The site on UPF0235 protein ADN00_00080, from Chloroflexota, poses a mixed chemical problem. Greasy side chains on a helix and nearby strands lie beside a loop bearing two aspartates, so an antibody has to cover hydrocarbon while accommodating negative charge. All the structures and binding effects described here are predictions, plausible but unmeasured.

Target sequence: MKSNSPKFKDGKTGVALTVRVTPRSKKNEIVEILDDGTLKIRLTAPPLEGRANKVLIQFLAEVLSVSESRIDIVAGETGRNKLVTIEDMDAKDLQARISLALGVKKD

Starting antibody Fv: VH: QVQLQQSGAELVRPGTSVKISCKASGYDFTLFRMGWVKQRPGHGLEWIGDISPRYGTTNYNEKFKGKATLTADTSSSTAYMQLSSLTSEDSAVYFCATKLFLEMYWGQGTTLTVSS VL: DIQMTQSSSSFSVSLGDRTTITCKASEDVGFLLAWFQQKPGNAPRLLISGTKILQTGVPSRFSGSGSGKDYTLSITSLQTEDVATYYCQQFGGTVHTFGGGTKLEIK

A model of the two together, with the target as the first chain:
């Protein structure tokens, strides 16, 4: 029995990504897409795992214009590298929304 | 609808160079690195390296430094791999591949035959 | 560079049986691990990324697990279309190395 794989294939849509969090920053922001496709994010939250995770979900919901209930952290809850899923979004839509967030800074 | 379309098969002589292209469509080419993979007949997959189309920065497997040179042209959404000083050991199928977050897309492969 | 070792180069499995394929990394790859299926004449097909995220169109009999250096692909109720070679690939390091591959055959 393997229950740790998210369900995106049975007619449901969703996207997964990795996120690297830098805590104790001046503001919440998406910094860049790293070499391995990881989304680098700065958060104002302290490094305490519960606080950083809550702030991350809130920030992503705001930036991506989705409800928080569509966002889960499914691995790496205690580390700075996190595996995140977003319901009812595909990679093309996610890419477009990330591009808008990065486009606030020309590069 | 993400598509990576590679250039056609090549038959070349030892000691020459070849340049394989990979044209991307269906996503923002500049946001994601383009990777290259070698597969000899009956062998496994070898990661050659990748390139950021936006910045032109590269990462190479040490085995392929001096052999492969990766470039990208953002105006045509095309990545290139040049292989130099070809020997029979360079005969293989070569793939481009890109990783959009946790999804990956592969080109169809380009067969290179190095024959005297 | 991070070395990826797949413990078996090939083995035979009966239809309907469960099988597992393992990959061991020389260094912690932090869940940044993917599994591919490849059949002769084709490009590799992504099955699982981020250790456990099942890709769209991949049957639920495939699942992934693992952490740190040790990762597993599971196939339950093996079917004839599962005859293929399976590779892992890590994205924890700058050089994204593959495992040596495991060829799966039906008895």
């Amino acid at each position: 029995m393997k229950s740790n794989s998210p369900k995106f294939k049975d007619g449901k849509t969703g996207v997964a990504l990795t996120v690297r969090v830098t805590p104790r920053s001046k503001k919440n922001e998406i910094v860049e897409i790293l070499d391995d496709g990881t989304l680098k994010i700065r958060l104002t939250a302290p490094p305490l795992e519960g606080r950083a995770n809550k702030v991350l979900i809130q920030f992503l919901a705001e930036v991506l214009s989705v409800s928080e209930s569509r966002i889960d952290i499914v691995a790496g809850e205690t580390g700075r590298n996190k595996l995140v899923t977003i319901e009812d979004m595909d990679a093309k839509d996610l890419q477009a929304r990330i591009s808008l967030a990065l486009g606030v800074k020309k590069d | 609808q993400v598509q990576l379309q590679q250039s056609g098969a090549e038959l070349v002589r030892p000691g020459t160079s070849v340049k394989i292209s990979c044209k991307a469509s269906g996503y923002d080419f500049t946001l994601f690195r383009m990777g290259w993979v070698k597969q000899r007949p009956g062998h496994g997959l070898e990661w050659i390296g990748d390139i950021s189309p936006r910045y032109g920065t590269t990462n190479y497997n040490e085995k392929f430094k001096g052999k492969a040179t990766l470039t990208a042209d953002t105006s045509s959404s095309t990545a290139y791999m040049q292989l130099s000083s070809l020997t029979s050991e360079d005969s293989a199928v070569y793939f481009c591949a890109t990783k959009l977050f946790l999804e990956m897309y592969w080109g169809q492969g380009t067969t290179l035959t190095v024959s005297s | 560079d991070i070395q990826m070792t797949q413990s078996s180069s090939s083995f035979s499995v009966s239809l309907g049986d469960r099988t597992t394929i393992t990959c061991k990394a020389s260094e912690d790859v932090g869940f940044l691990l993917a599994w591919f299926q490849q059949k002769p004449g084709n490009a590799p097909r992504l099955l699982i990324s981020g250790t456990k995220i099942l890709q769209t169109g991949v049957p639920s009999r495939f699942s992934g697990s693992g952490s740190g250096k040790d990762y597993t692909l599971s196939i339950t109720s093996l079917q004839t279309e599962d005859v293929a070679t399976y590779y892992c690939q890590q994205f924890g390091g700058t050089v994204h190395t593959f495992g040596g591959g495991t060829k799966l055959e039906i008895k």

Residues are numbered sequentially along each chain, without an antibody numbering scheme.

## Mutant 1: heavy-chain 33 and 54

Changing heavy-chain arginine 33 to tyrosine and arginine 54 to lysine increases predicted affinity. In CDR-H1, Arg33 forms a salt bridge with target Asp35; the tyrosine gives that up but lies against both Leu34 and Asp35. Position 54 has no steady contact either way, so the ring's broader coverage is the likelier cause. Both substitutions are carried forward.

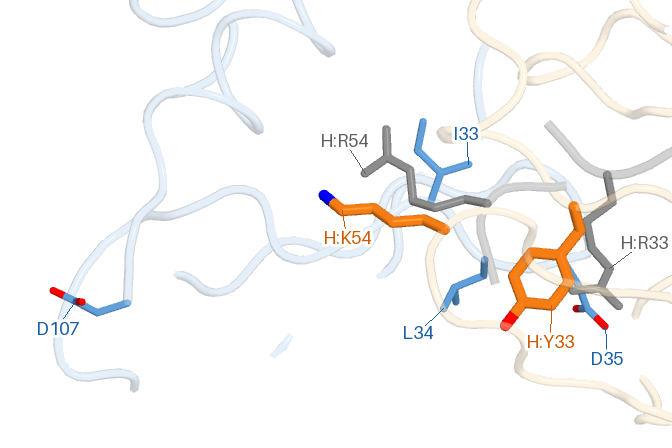
Heavy-chain arginine 33 to tyrosine and arginine 54 to lysine near target Leu34 and Asp35, with old side chains gray, new ones orange and target residues blue. The close-ups each come from a single predicted structure, whose polar contacts are dashed; the text counts only contacts that most of the models share.

## Mutant 2: light-chain 50 and 91

With light-chain glycine 50 to serine and phenylalanine 91 to tyrosine, the design ranks far worse than the best so far. Gly50 grazes target Leu83, and Phe91 rests on Asp36. In the mutant the antibody shifts, and both new residues hydrogen-bond to target Glu62. The added hydroxyls may suit the original arrangement poorly.

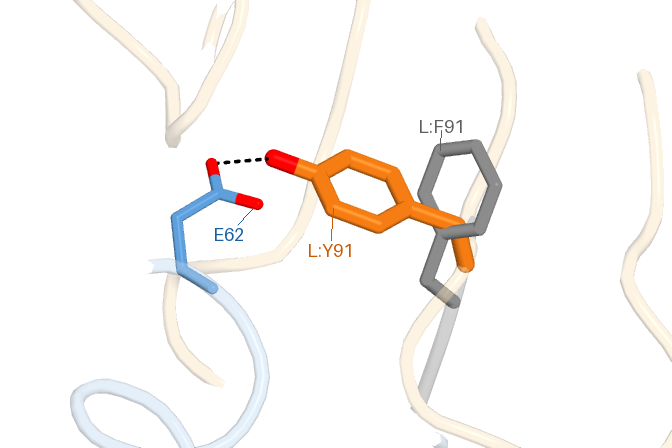
Light-chain phenylalanine 91 to tyrosine beside target Glu62, with the old binder laid onto the new pose.

## Mutant 3: heavy-chain 102 and light-chain 31

Heavy-chain leucine 102 to aspartate, paired with light-chain phenylalanine 31 to leucine, has a strongly negative predicted effect. The pose moves, and the aspartate hydrogen-bonds to the backbone of target Ala16 but loses Leu17. Phe31 spans target Thr18, Ala75, Asn81, Lys82 and Leu83, whereas its replacement only brushes Ala75 and Gly76. Both changes plausibly cost hydrophobic contact.

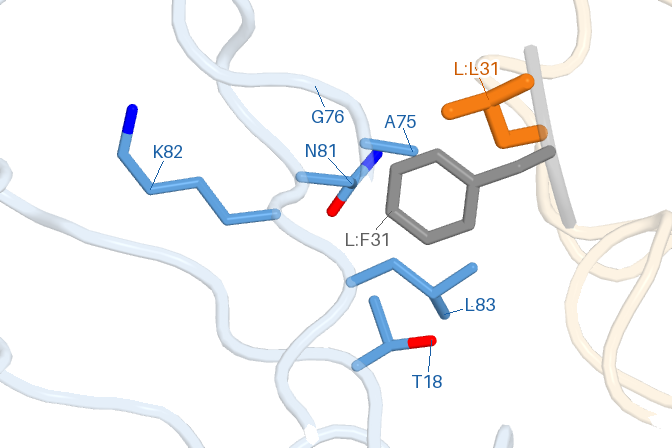
Light-chain phenylalanine 31 to leucine near target Thr18, Ala75, Asn81 and Leu83.

## Mutant 4: heavy-chain 26 and 101

Substituting heavy-chain glycine 26 to tyrosine and phenylalanine 101 to leucine lowers predicted affinity. Tyr26 finds no steady partner. In CDR-H3, Phe101 sits among target Leu17, Ile33, Leu94, Gln95 and Ile98, and leucine reaches all but Leu17. Hydrogen bonds from heavy-chain Asp28 and Lys99 also disappear, suggesting that the smaller side chain seats the antibody less well.

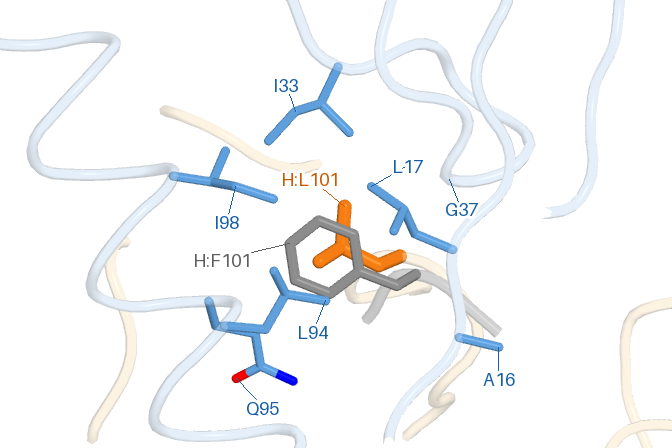
Heavy-chain phenylalanine 101 to leucine among target Leu17, Ile33, Leu94 and Ile98.

## Mutant 5: light-chain 31 and 56

Light-chain phenylalanine 31 to leucine, now with threonine 56 to lysine, is expected to give a much weaker binder. The model cannot place this antibody reliably. Thr56 has no steady contact to lose, so suspicion again falls on removing the broad CDR-L1 ring from the target's strands.

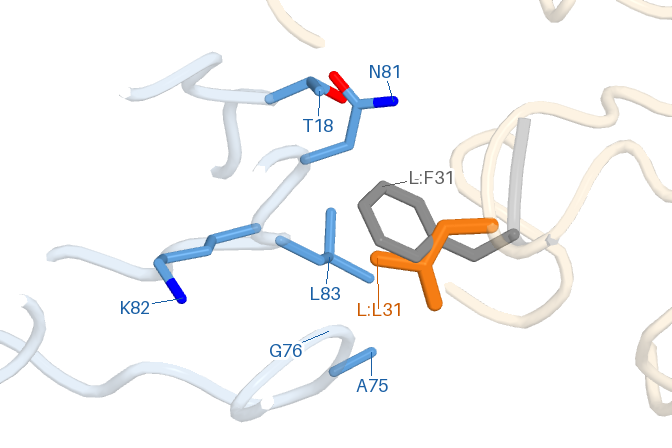
Light-chain phenylalanine 31 to leucine, laid onto the earlier pose near target Thr18, Ala75 and Leu83.

## Mutant 6: heavy-chain 28 and light-chain 92

The design ranks better with heavy-chain aspartate 28 to isoleucine and light-chain glycine 92 to phenylalanine. Isoleucine keeps the backbone hydrogen bond and packing with target Gln95, giving up a hydrogen bond to Ser99. Phe92 just reaches target Asn81, and light-chain Leu32 regains a contact with Thr18. Extra nonpolar surface at the rim may help, though neither substitution can be credited alone. Both join the best design so far.

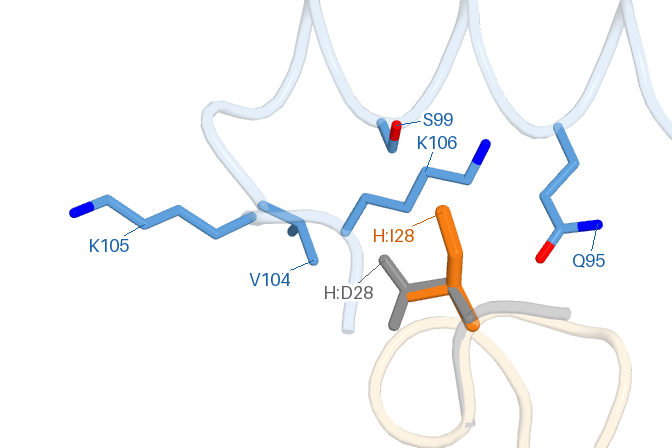
Heavy-chain aspartate 28 to isoleucine beside target Gln95 and Ser99.

## Mutant 7: light-chain 32 and 96

Light-chain leucine 32 to phenylalanine and histidine 96 to tyrosine leave predicted affinity about the same. Phe32 keeps target Thr18 and adds Asn81, while Tyr96 hydrogen-bonds to Asp35, which histidine only leans on. Light-chain Phe91 loses its contact with target Asp36, perhaps cancelling the gains. Neither substitution is kept.

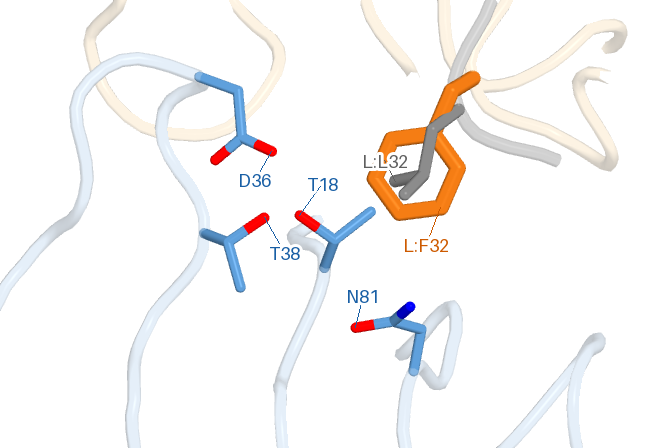
Light-chain leucine 32 to phenylalanine near target Thr18 and Asn81.

## Mutant 8: heavy-chain 31 and light-chain 91

Predicted affinity drops sharply for heavy-chain leucine 31 to tyrosine with light-chain phenylalanine 91 to histidine. The original residues touch target Ile33 and Asp36, respectively, and the mutant has no dependable pose. Added bulk at the first site or polarity at the second could be responsible.

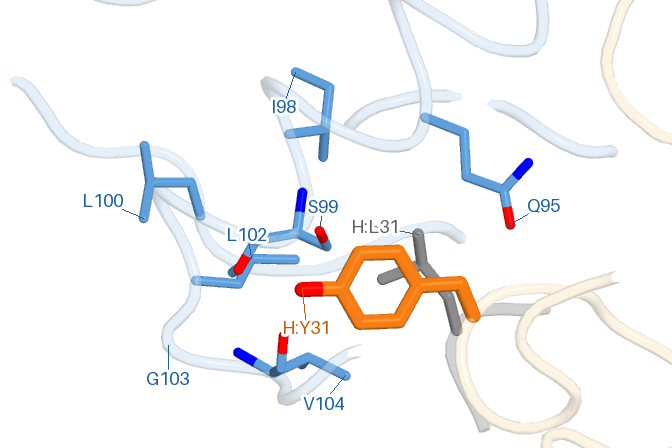
Heavy-chain leucine 31 to tyrosine, laid onto the earlier pose near target Ile98, Ser99 and Leu102.

## Mutant 9: heavy-chain 31 and 102

Combining heavy-chain leucine 31 to tyrosine with leucine 102 to tyrosine ranks far worse. The antibody shifts: Tyr31 leaves target Ile33 for Ser99 and Leu102, and Tyr102 trades target Leu17 for Val15. Heavy-chain Lys99 also loses its hydrogen bond to the backbone of target Asp36. The rings may be too large for the spaces these leucines fill.

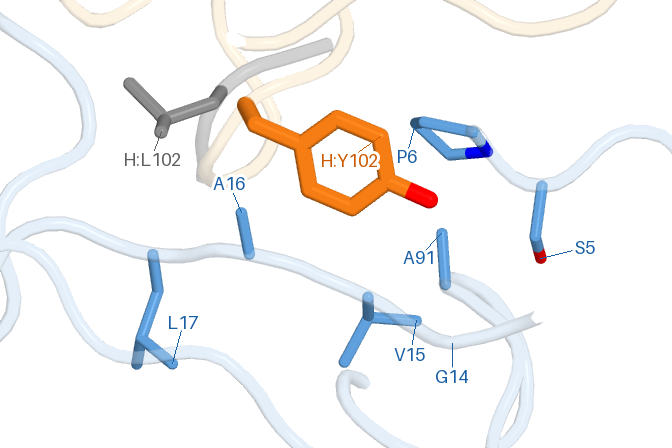
Heavy-chain leucine 102 to tyrosine near target Val15, Ala16 and Leu17.

## Mutant 10: heavy-chain 33 and light-chain 53

For heavy-chain tyrosine 33 to leucine with light-chain isoleucine 53 to proline, the predicted effect is heavily negative. No reliable pose emerges. The pair removes the ring over target Leu34 and Asp35 along with the branched side chain against Ala16 and Leu83. Proline, which restricts the backbone, might also distort CDR-L2.

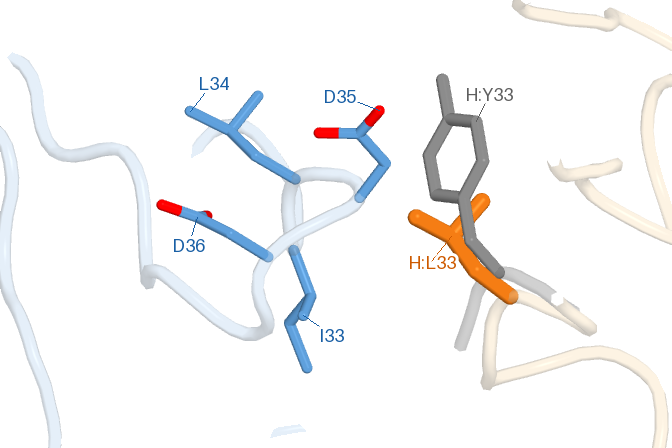
Heavy-chain tyrosine 33 to leucine, laid onto the earlier pose beside target Leu34 and Asp35.

## Mutant 11: heavy-chain 50 and 101

A much weaker binder is expected from heavy-chain aspartate 50 to threonine and phenylalanine 101 to lysine. The placement is too uncertain to read contacts from. Threonine removes a negative charge near target Asp35, which seems unlikely to hurt in itself. Lysine is the stronger suspect, since it puts a charge where Phe101 meets a largely hydrophobic cluster.

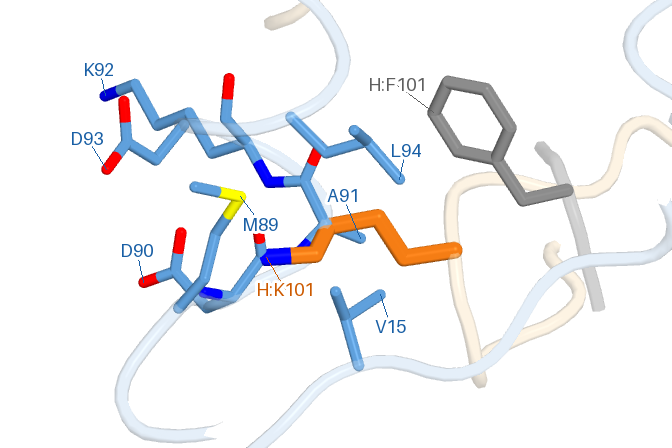
Heavy-chain phenylalanine 101 to lysine, laid onto the earlier pose near target Val15, Ala91 and Leu94.

## Mutant 12: heavy-chain 33 and light-chain 32

Reverting heavy-chain tyrosine 33 to arginine, alongside light-chain leucine 32 to serine, decreases predicted affinity. The salt bridge to target Asp35 returns, but the contact with Leu34 goes, and the short serine no longer reaches Thr18. The charge pair apparently does not repay the lost packing.

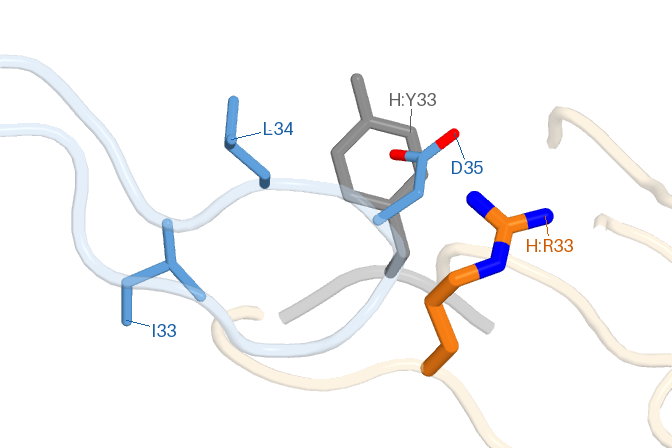
Heavy-chain tyrosine 33 to arginine beside target Leu34 and Asp35.

## Mutant 13: heavy-chain 33 and light-chain 32

Heavy-chain tyrosine 33 to glutamate with light-chain leucine 32 to arginine ranks much worse. Arg32 leaves target Thr18 for a salt bridge with Asp36 and a hydrogen bond to Asn81. Glu33 loses target Leu34 and brings another carboxylate against Asp35, a likely penalty with heavy-chain Asp50 already nearby.

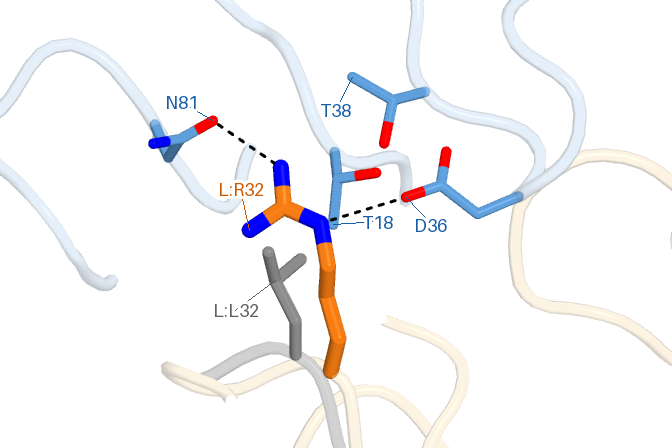
Light-chain leucine 32 to arginine near target Thr18, Asp36 and Asn81.

## Mutant 14: heavy-chain 50 and light-chain 91

The predicted effect of heavy-chain aspartate 50 to asparagine and light-chain phenylalanine 91 to leucine is roughly neutral. Asn50 replaces a close like-charge pairing with a hydrogen bond to target Asp35, and Leu91 still rests on Asp36. The contacts do not explain why this brings no gain, and the best design so far stands.

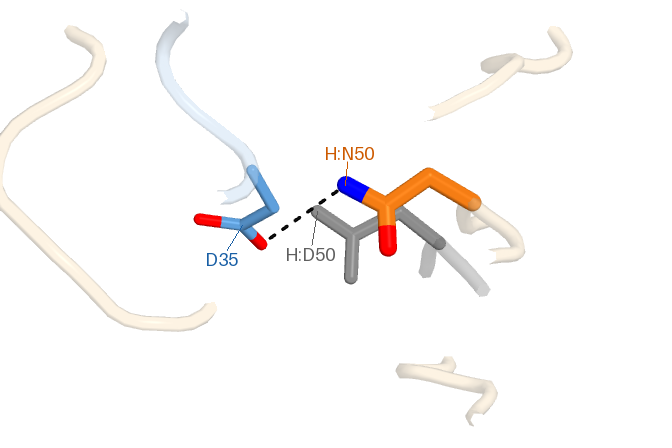
Heavy-chain aspartate 50 to asparagine beside target Asp35.

## Mutant 15: heavy-chain 103 and light-chain 92

With heavy-chain glutamate 103 to lysine and light-chain phenylalanine 92 to tyrosine, the ranking hardly moves. Glu103 only skims target Ala91, whereas lysine packs there and hydrogen-bonds to the backbone of Asp10. Tyr92 loses the faint touch on target Asn81. These peripheral contacts seem to matter little, and neither substitution is retained.

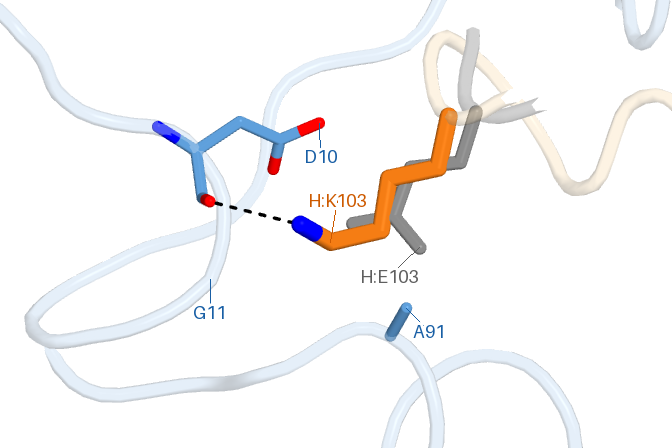
Heavy-chain glutamate 103 to lysine near target Asp10 and Ala91.

## Mutant 16: heavy-chain 33 and 54

Heavy-chain tyrosine 33 to arginine, together with lysine 54 to isoleucine, gives a design expected to bind more weakly. Arg33 touches target Asp35, this time without a salt bridge, and again misses Leu34. Position 54 loses only a glancing contact with target Val104, so the missing tyrosine is the more probable cause.

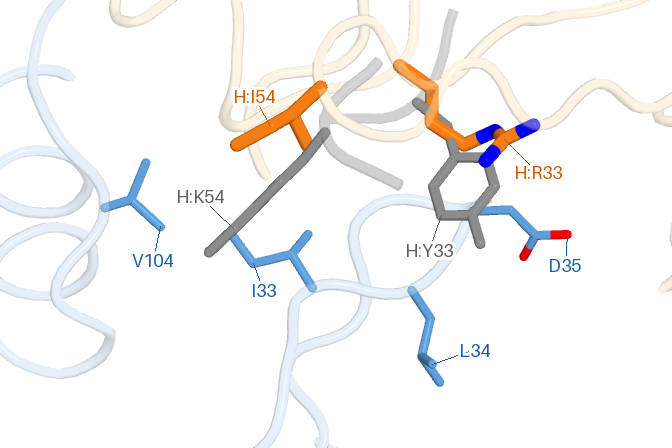
Heavy-chain tyrosine 33 to arginine and lysine 54 to isoleucine near target Leu34, Asp35 and Val104.

## What this target wants

The best design overall is mutant 6, which carries heavy-chain Ile28, Tyr33 and Lys54 and light-chain Phe92. It ranks far better than the starting antibody, and its interface is predicted with confidence.

Final design: VH: QVQLQQSGAELVRPGTSVKISCKASGYIFTLFYMGWVKQRPGHGLEWIGDISPKYGTTNYNEKFKGKATLTADTSSSTAYMQLSSLTSEDSAVYFCATKLFLEMYWGQGTTLTVSS VL: DIQMTQSSSSFSVSLGDRTTITCKASEDVGFLLAWFQQKPGNAPRLLISGTKILQTGVPSRFSGSGSGKDYTLSITSLQTEDVATYYCQQFFGTVHTFGGGTKLEIK

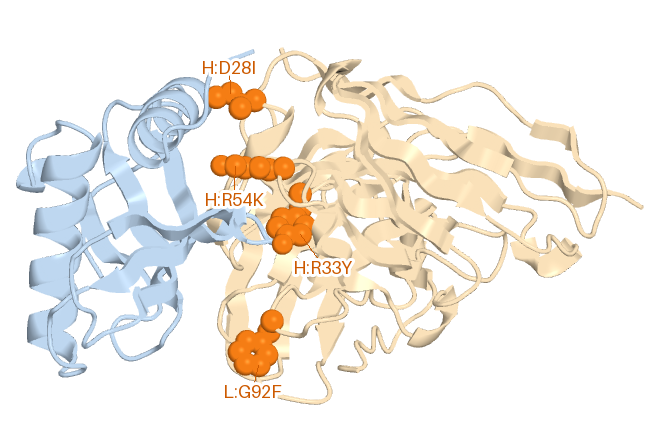
The final complex, with the target pale blue, the binder pale orange and side chains that differ from the start as orange spheres.

Because substitutions come in pairs, preferences at single positions are inferences. The predictions favor two aromatic anchors: heavy-chain Phe101 between the target's helix and strands, and light-chain Phe31 across Thr18, Ala75 and Asn81 to Leu83. Around them, they favor medium-sized aliphatic side chains at heavy-chain 28, 31 and 102 and light-chain 53, and a nonpolar one at light-chain 32.

At the target's acidic loop, the predictions favor heavy-chain Tyr33 covering Leu34 and Asp35, with hydrogen bonds from heavy-chain Asn59 and Lys99. Light-chain 91 appears to accept either phenylalanine or leucine against target Asp36, while mutants with more polar rings there rank far worse.

The changes to avoid are shrinking the anchors, putting charges on the hydrophobic patches, swapping the heavy-chain leucines at 31 and 102 for tyrosines, and adding another acid beside target Asp35. In these predictions, a new salt bridge or hydrogen bond is seldom worth the packing given up for it.